# Side-chain swaps in an antibody against TfoX

The target is the bacterial competence protein TfoX, and the sequence used here may represent just one of its domains.

Target sequence: MKNLGPKSREWLASVGVHSWDDVARLGVVETYKMVKEAYPEKVTLNMLYGLQAGLLEIPWNELPQDIKDELKRQVEEM

The binder is an antibody Fv, with residues numbered sequentially along each chain.

Starting design: VH: QVQLVQSGAEVKKPGSSVKVSCKASGGNFNTDLIIWVRQAPGQGLEWMGRIIPGFGITNYAQKFQGRVTITADKSTTTAYMELSSLRSEDTAVYYCARNDLRILLFIAEDWGQGTLVTVSS VL: DIQMTQSPSTLSASVGDRVTITCRASQSISNNLAWYQQKPGKAPKLLIYKASTLESGVPSRFSGSGSGTEFTLTISSLQPDDFATYYCQQYLRSSSTFGQGTKLEIK

Backbone model:
């Protein structure tokens, strides 16, 4: 999985997520929830933003604030 | 409301290139997704590729990889699709389409009027 | 690329009929499916996204269902304005494909 660090890939793999296609099928919010549940003290909102940035193929730190806000809203509805 | 206005029809010879423009207005070009789709006479829709103009990041369908170039000019809110090494099978109406990237969906909400490109010897 | 197969290729029906169009994906796309309507000489029009969500302004006689690899578009009572060609689109990732289309003709 391009654009992810080794720790992020390790955490994703531990919940059965091995590819960007896996992230796309589950959805960003659901993938984040699974990893957050598995590693609640390690996983932050930066993982949520990084997953979306990876699907968009943009740099991790350049995700627009409007998109970050929408992602946070969707996580809070769960 | 978002409007997409495309350049006019073109007649091209085999082996040449065509560049179709798509001017967007009434939206926020930096947060747009611009998609290019073509349709040969009597045929279905064919997805060619897309660009995120705010980042200049593109993806192309495998069929068109190496022949298509999609670009955008943020200062004029215009996207471009260039198809090279034209063949008669490239005769089609070329559409640009757009969605607001902030809804997080890669769909085509707004469509241009289409540009007929005819390739004939 | 994910292949999208529509059936039937052509459907003949009368005003008032209930019609169903099917789209099948070569691999799971979850609910990342859209439906478009196209009339001759016009650009396509978005009808449905997320497999079942109606776009604003689309009549309620249109509905969509399915997930994974099998999807349907249903028109509950066909109107004269509905004679057109219908396309599905998968948008799982940043690249996409359309089905071959279903032409809905007056009987």
């Amino acid at each position: 999985m391009k654009n992810l660090g080794p720790k992020s890939r390790e955490w994703l793999a531990s919940v059965g997520v091995h590819s960007w296609d896996d992230v796309a099928r589950l959805g960003v919010v659901e993938t984040y929830k699974m990893v957050k549940e598995a590693y609640p003290e390690k996983v932050t909102l930066n993982m949520l933003y990084g997953l979306q940035a990876g699907l968009l193929e943009i740099p991790w730190n350049e995700l627009p604030q409007d998109i970050k806000d929408e992602l946070k809203r969707q996580v809070e509805e769960m | 409301q978002v409007q997409l206005v495309q350049s006019g029809a073109e007649v091209k010879k085999p082996g040449s290139s065509v560049k179709v423009s798509c001017k967007a207005s009434g939206g926020n070009f930096n947060t747009d997704l611009i998609i290019w789709v073509r349709q040969a006479p009597g045929q279905g829709l064919e997805w060619m590729g897309r660009i995120i103009p705010g980042f200049g990041i593109t993806n192309y369908a495998q069929k068109f990889q190496g022949r298509v170039t999609i670009t955008a000019d943020k200062s004029t809110t215009t996207a471009y699709m260039e198809l090279s090494s034209l063949r008669s099978e490239d005769t089609a109406v070329y559409y640009c389409a757009r969605n607001d990237l902030r809804i997080l969906l890669f769909i085509a909400e707004d469509w241009g009027q289409g540009t007929l490109v005819t390739v004939s010897s | 690329d994910i292949q999208m197969t529509q059936s039937p290729s052509t459907l003949s029906a009368s005003v008032g009929d209930r019609v169903t169009i099917t789209c099948r994906a070569s691999q799971s796309i979850s609910n990342n499916l859209a439906w478009y309507q196209q009339k001759p000489g016009k650009a396509p029009k978005l009808l449905i996204y997320k497999a079942s969500t109606l776009e604003s302004g689309v009549p309620s006689r249109f509905s969509g269902s399915g997930s994974g690899t099998e999807f349907t578009l249903t028109i509950s009572s066909l109107q004269p304005d509905d004679f057109a060609t219908y396309y599905c689109q998968q948008y799982l990732r940043s690249s996409s494909t359309f089905g071959q289309g279903t032409k809905l003709e007056i009987k």

Nothing here rests on measurement: every structure and every effect on binding is predicted.

The site on the target is mostly helical. One side presents Trp20, Asp21, Ala24 and Arg25, which face the antibody's light chain. The other presents Gln52, Leu56, Asp66, Ile67 and Leu71, along with loop residues Ile58 and Pro64, which face the heavy chain. Both chains reach the target's loop residue Glu57.

Each step applies its swaps to the running best, initially the starting design, and is judged against it.

## Step 1: light-chain Arg93Tyr

Light-chain Arg93Tyr is predicted to be unfavorable for binding. Arg93, in CDR-L3, lies against target Trp20 and Ala24 and forms a salt bridge with Asp21. Tyrosine still touches Trp20 and reaches Leu55, but it is uncharged, and losing the bridge probably explains the cost. Light-chain Gln27 also loses its hydrogen bond to target Arg25. Arginine stays.

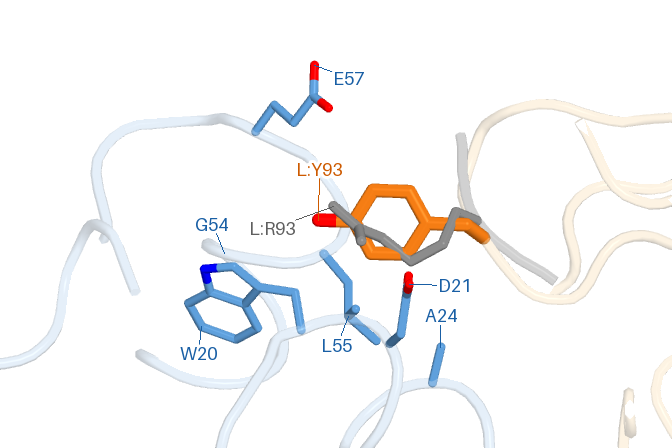
Light-chain Arg93Tyr, with the old side chain in gray, the new one in orange, and target residues including Trp20, Asp21 and Leu55 in blue. Throughout, dashed lines are the polar contacts of just the one model drawn; a bond that most other predictions lack is treated as absent in the text.

## Step 2: heavy-chain Arg50Gln/Ile52Lys

Following heavy-chain Arg50Gln/Ile52Lys, the modelled complex is about equally stable. Both original CDR-H2 residues only graze the target. Gln50 makes no lasting contact, while Lys52 rests on target Leu56 and hydrogen-bonds to its backbone. Meanwhile, heavy-chain Leu101 leaves target Leu56 and heavy-chain Leu104 leaves target Leu71, so gains and losses may cancel. Neither swap is kept.

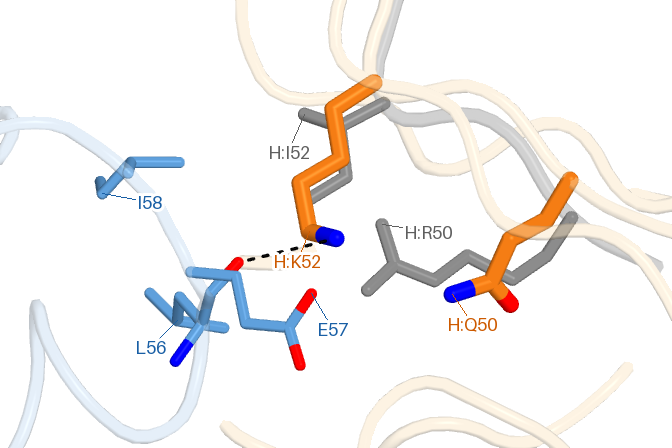
Heavy-chain Arg50Gln/Ile52Lys beside target Leu56, Glu57 and Ile58.

## Step 3: heavy-chain Gly54Arg/light-chain Ser95Glu

Predicted affinity for the heavy-chain Gly54Arg/light-chain Ser95Glu variant goes up. Gly54, in CDR-H2, has no side chain to offer. Arginine stretches across target Pro64 to form a salt bridge with Asp66, which heavy-chain Arg102 stops bridging. Light-chain position 95 makes no steady contact before or after. Arg54 is the likelier contributor, although the pair does not isolate it. Both swaps enter the running best.

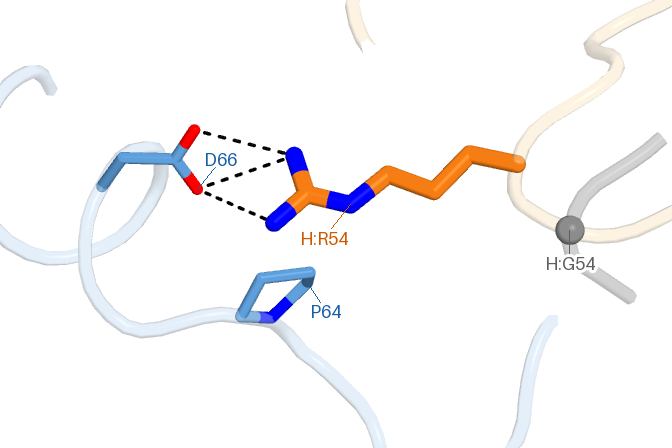
Heavy-chain Gly54Arg with target Pro64 and Asp66.

## Step 4: heavy-chain Phe106Gln/light-chain Leu92Ala

Heavy-chain Phe106Gln/light-chain Leu92Ala is predicted to make the binder far less potent at binding the target. Phe106, in CDR-H3, covers target Leu56, and Leu92, in CDR-L3, sits against target Ala24 and Arg25. One becomes polar and the other shrinks, plausibly removing nonpolar support from both chains. The variant has no reliable bound arrangement, so its contacts cannot be read. It is discarded.

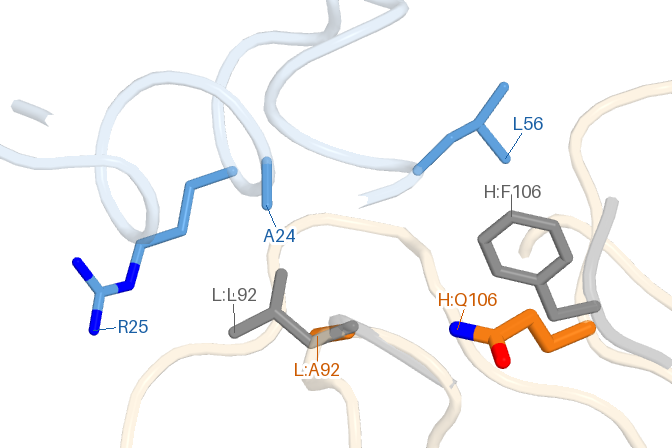
Heavy-chain Phe106Gln/light-chain Leu92Ala, laid onto the earlier design's pose, with target Ala24, Arg25 and Leu56.

## Step 5: heavy-chain Ile57Phe/Asn59Lys

The heavy-chain Ile57Phe/Asn59Lys variant shows reduced binding in the prediction. In CDR-H2, Phe57 keeps isoleucine's contact with target Ile58 and adds Pro59. Lys59 replaces a hydrogen bond to target Glu57 with a salt bridge. These look like gains, but heavy-chain Arg54 loses its bridge to target Asp66, which may outweigh them. The running best is unchanged.

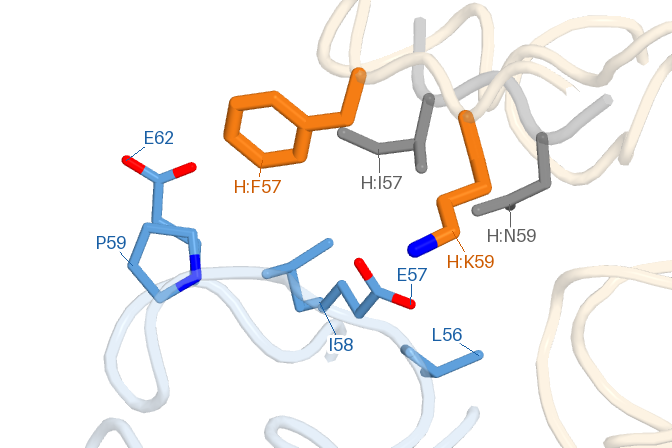
Heavy-chain Ile57Phe/Asn59Lys near target Glu57, Ile58 and Pro59.

## Step 6: heavy-chain Ile57Lys/Arg102Leu

For heavy-chain Ile57Lys/Arg102Leu, the computed effect on binding is favorable. Lys57 trades contact with target Ile58 for packing and a salt bridge with Glu57. In CDR-H3, Arg102 has only been resting against target Asp66, and leucine keeps that contact while adding Ile67. A positive charge thus appears beside an acid, and a nonpolar side chain meets a nonpolar partner. Either could help, and both are carried forward.

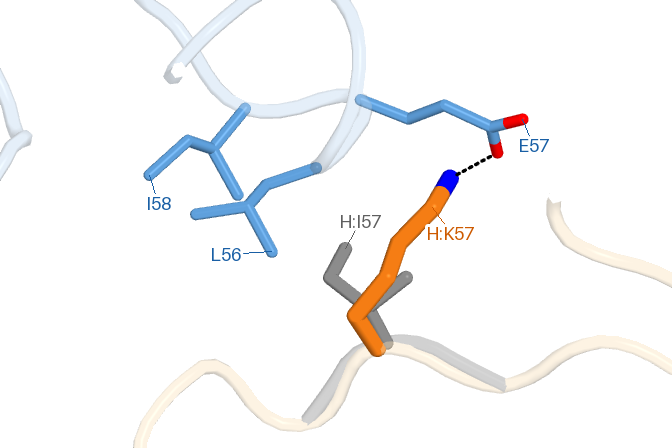
Heavy-chain Ile57Lys with target Leu56, Glu57 and Ile58.

## Step 7: heavy-chain Leu102Ile/Leu104Tyr

Following heavy-chain Leu102Ile/Leu104Tyr, the predicted complex is much less stable. Ile102 leaves target Asp66 and Ile67 and touches Glu70 instead. Tyr104, like the leucine before it, contacts target Gln52. Isoleucine branches closer to the backbone and tyrosine is bulkier, so either may fit poorly, but the contacts do not settle which. Both leucines remain.

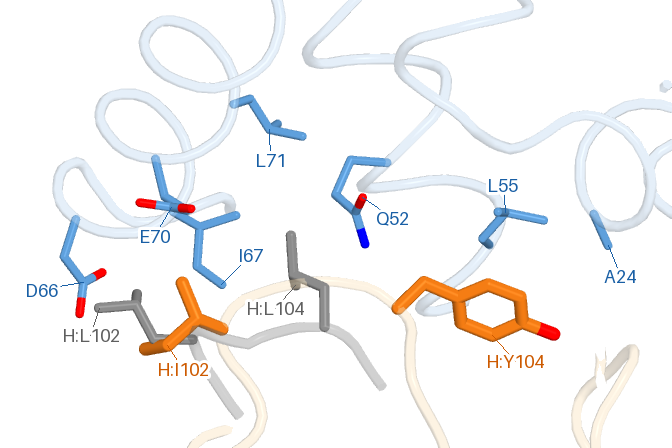
Heavy-chain Leu102Ile/Leu104Tyr among target Gln52, Asp66, Ile67 and Glu70.

## Step 8: heavy-chain Asn59Phe

Predicted affinity for the heavy-chain Asn59Phe variant goes down. Asn59 donates a hydrogen bond to target Glu57, whereas phenylalanine cannot and finds no steady partner. Nearby, heavy-chain Lys57 loses its salt bridge to that glutamate, contacting its backbone and target Ile58 instead. Asparagine may therefore help organize the polar contacts here, and it is retained.

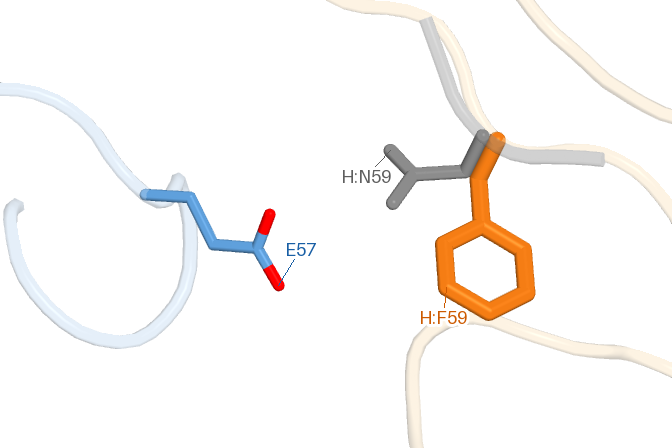
Heavy-chain Asn59Phe beside target Glu57.

## Step 9: light-chain Ser94Asp

Relative to the running best, light-chain Ser94Asp is expected to leave the binder less potent at binding. Ser94, in CDR-L3, hydrogen-bonds to target Glu57. Aspartate puts a negative charge next to that acid, and heavy-chain Asn59 loses its own bond to it. Repulsion is the likely cause, despite some added heavy-chain packing. Serine stays.

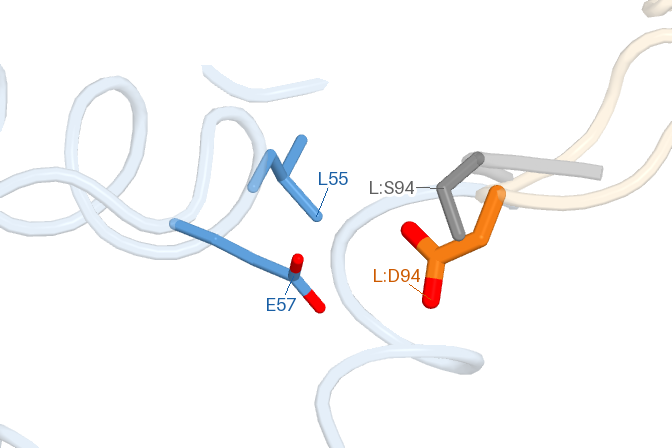
Light-chain Ser94Asp with target Leu55 and Glu57.

## Step 10: heavy-chain Leu102Phe/Phe106Leu

The heavy-chain Leu102Phe/Phe106Leu variant shows sharply reduced predicted binding. Phe102 keeps target Asp66 and Ile67 and adds Glu70, but Leu106 fails to hold target Leu56. Losing the ring at position 106 is a plausible cause, although the larger residue at 102 could also disturb the fit. Neither swap is kept.

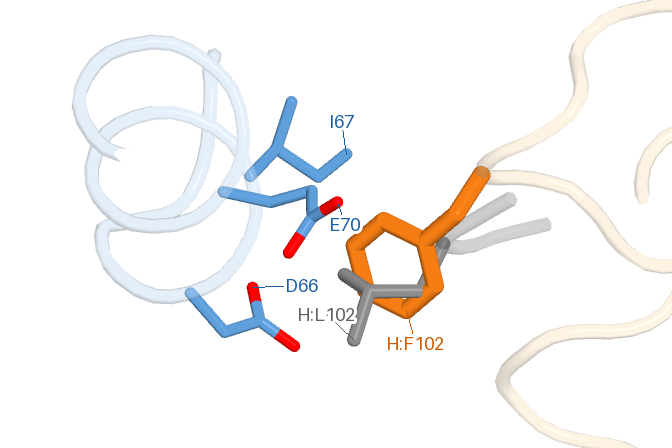
Heavy-chain Leu102Phe with target Asp66, Ile67 and Glu70.

## Step 11: light-chain Leu92Arg/Arg93Tyr

Light-chain Leu92Arg/Arg93Tyr is strongly unfavorable in the model, and no dependable binding geometry emerges. In the running best, Leu92 lies against target Ala24 and Arg25, while Arg93 now bridges both target Asp21 and Glu57. Tyrosine cannot form those bridges, and Arg92 would bring a like charge toward target Arg25. The drop exceeds that of Arg93Tyr alone, though that step used an earlier design. The variant is dropped.

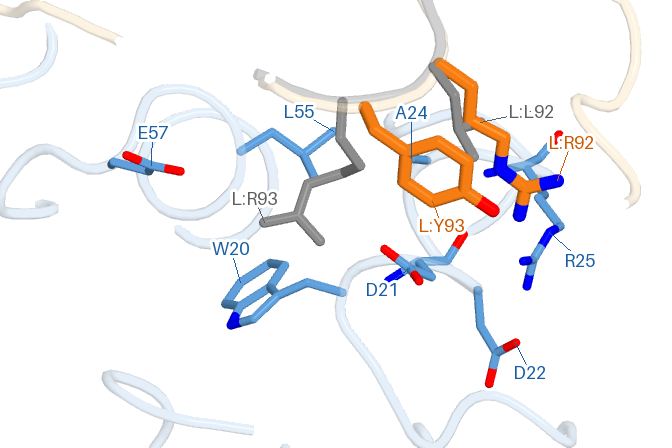
Light-chain Leu92Arg/Arg93Tyr, laid onto the earlier design's pose, with target Asp21, Ala24, Arg25 and Glu57.

## Step 12: light-chain Gln27Leu

Following light-chain Gln27Leu, the computed complex is about as stable as before. Gln27, in CDR-L1, hydrogen-bonds to target Arg25, and leucine makes no lasting contact. That bond appears to be worth little, perhaps because water can satisfy the same groups. With nothing gained, glutamine remains.

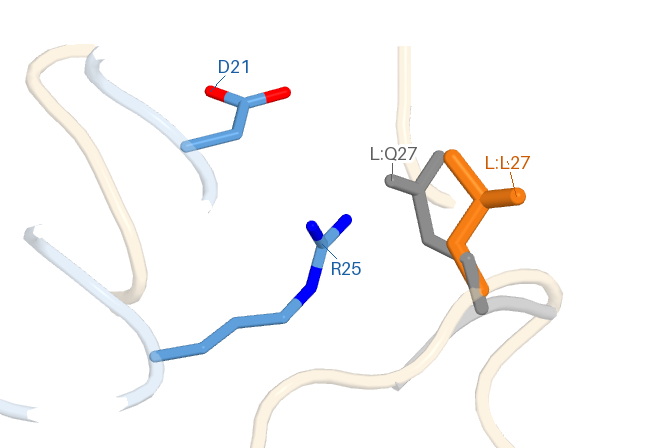
Light-chain Gln27Leu near target Asp21 and Arg25.

## Step 13: heavy-chain Asn59Ser/Leu104Ile

Predicted affinity for the heavy-chain Asn59Ser/Leu104Ile variant falls steeply. The shorter Ser59 no longer bonds to target Glu57, and heavy-chain Lys57 again trades its salt bridge for a backbone hydrogen bond. Ile104 keeps target Gln52 and adds Leu71. The echo of step 8 points toward position 59, but isoleucine may share responsibility. Both swaps are set aside.

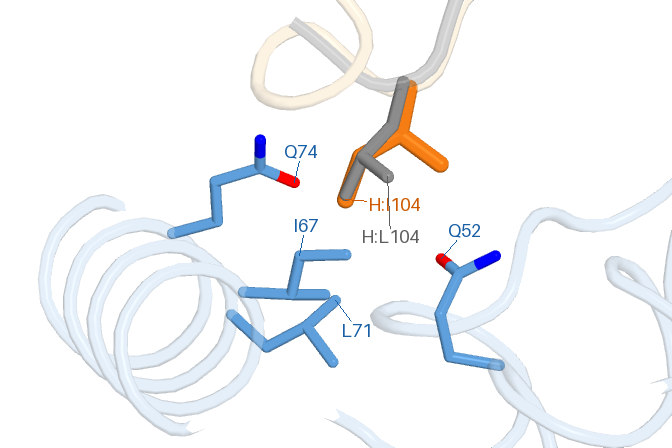
Heavy-chain Leu104Ile with target Gln52, Ile67, Leu71 and Gln74.

## Step 14: heavy-chain Arg54Met/light-chain Asn31Lys

Heavy-chain Arg54Met/light-chain Asn31Lys is predicted to render the binder less potent at binding. Methionine preserves the contact with target Pro64 but cannot form the salt bridge to Asp66. Position 31, in CDR-L1, has no steady target contact as either residue. Together with steps 3 and 5, this suggests that the charge of Arg54 matters. The running best stands.

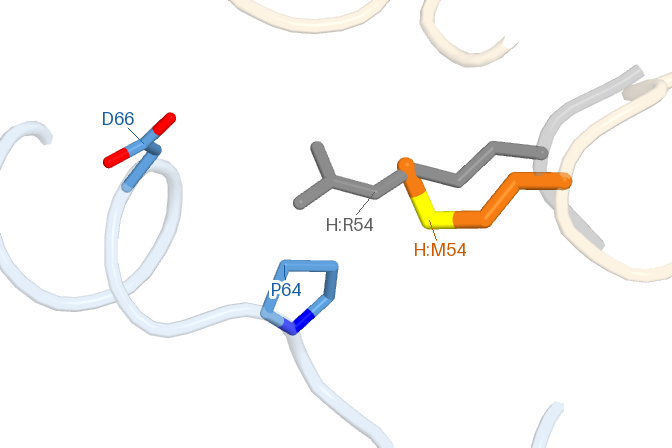
Heavy-chain Arg54Met with target Pro64 and Asp66.

## Step 15: light-chain Ser30Gly

The light-chain Ser30Gly variant shows improved binding in the model. Ser30, in CDR-L1, touches target Arg25 and hydrogen-bonds to its backbone, while glycine only brushes it. However, light-chain Asn32 gains a hydrogen bond to the backbone of target Ala24, and light-chain Arg93 moves off that alanine. Glycine's small size and flexibility may let the loop settle more comfortably. This variant becomes the running best.

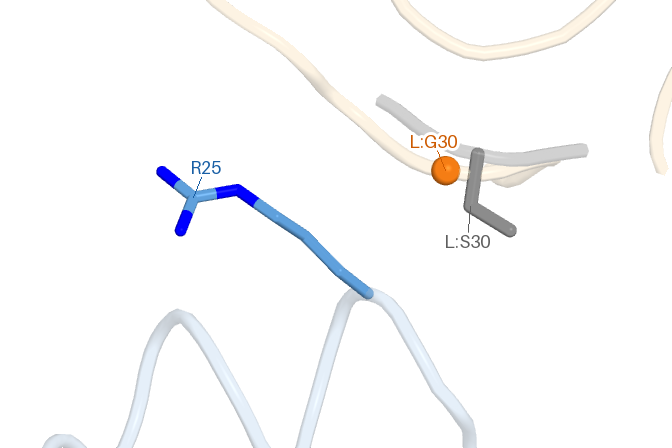
Light-chain Ser30Gly beside target Arg25.

## Step 16: heavy-chain Lys57His/Phe106Ile

For heavy-chain Lys57His/Phe106Ile, the predicted effect is highly unfavorable. Histidine, usually neutral, still lies against target Glu57 but offers a hydrogen bond in place of the salt bridge. Ile106 loses target Leu56, as leucine does in step 10. Both losses probably contribute, and neither swap is kept.

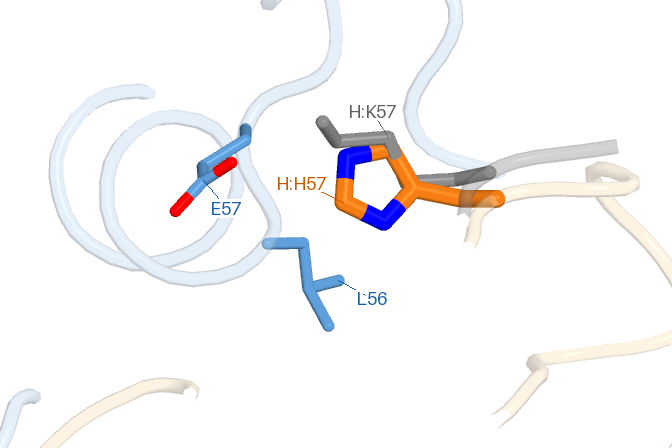
Heavy-chain Lys57His with target Leu56 and Glu57.

## Step 17: light-chain Asn32Val

Following light-chain Asn32Val, the modelled complex is less stable. Valine's side chain cannot hydrogen-bond to the backbone of target Ala24, and it only skims Ala24 and Arg25. Light-chain Arg93 regains its contact with that alanine, apparently without making up the loss. This supports the idea that the Asn32 bond underlies the gain in step 15. Asparagine stays.

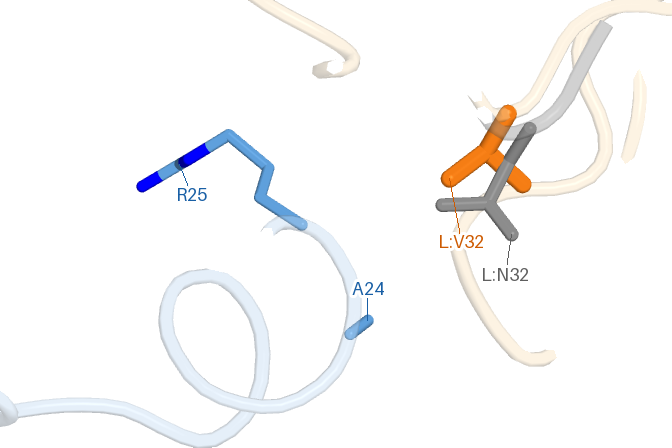
Light-chain Asn32Val with target Ala24 and Arg25.

## The resulting design

The best design overall comes from step 15 and carries heavy-chain Gly54Arg/Ile57Lys/Arg102Leu and light-chain Ser30Gly/Ser95Glu. Its predicted binding is far better than that of the starting design, and its interface is modelled with confidence.

Final design: VH: QVQLVQSGAEVKKPGSSVKVSCKASGGNFNTDLIIWVRQAPGQGLEWMGRIIPRFGKTNYAQKFQGRVTITADKSTTTAYMELSSLRSEDTAVYYCARNDLLILLFIAEDWGQGTLVTVSS VL: DIQMTQSPSTLSASVGDRVTITCRASQSIGNNLAWYQQKPGKAPKLLIYKASTLESGVPSRFSGSGSGTEFTLTISSLQPDDFATYYCQQYLRSESTFGQGTKLEIK

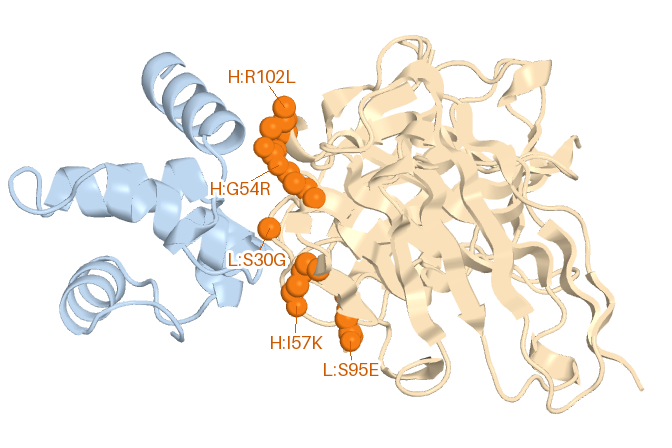
The whole final complex, with the target in pale blue, the binder in pale orange, and side chains that differ from the start as orange spheres.

## What this target wants from a binder

The predictions favor positive side chains facing the target's acids: heavy-chain Arg54 at Asp66, heavy-chain Lys57 at Glu57, and light-chain Arg93 at Asp21 and Glu57. Target Glu57 also draws neutral hydrogen-bond donors, heavy-chain Asn59 and light-chain Ser94. An acid at light-chain 94 or a phenylalanine at heavy-chain 59 is best avoided, and an added salt bridge is no guarantee if another is lost.

On the nonpolar surfaces, the predictions favor heavy-chain Phe106 over target Leu56, heavy-chain Leu102 and Leu104 around target Ile67 and Gln52, and light-chain Leu92 against target Ala24 and Arg25. Every variant that replaces one of these fares much worse, even with a similar side chain, though each involves paired swaps.

In CDR-L1, the favored combination is glycine at position 30 with an asparagine at 32 that bonds to the backbone of target Ala24. The hydrogen bond from light-chain Gln27 appears dispensable.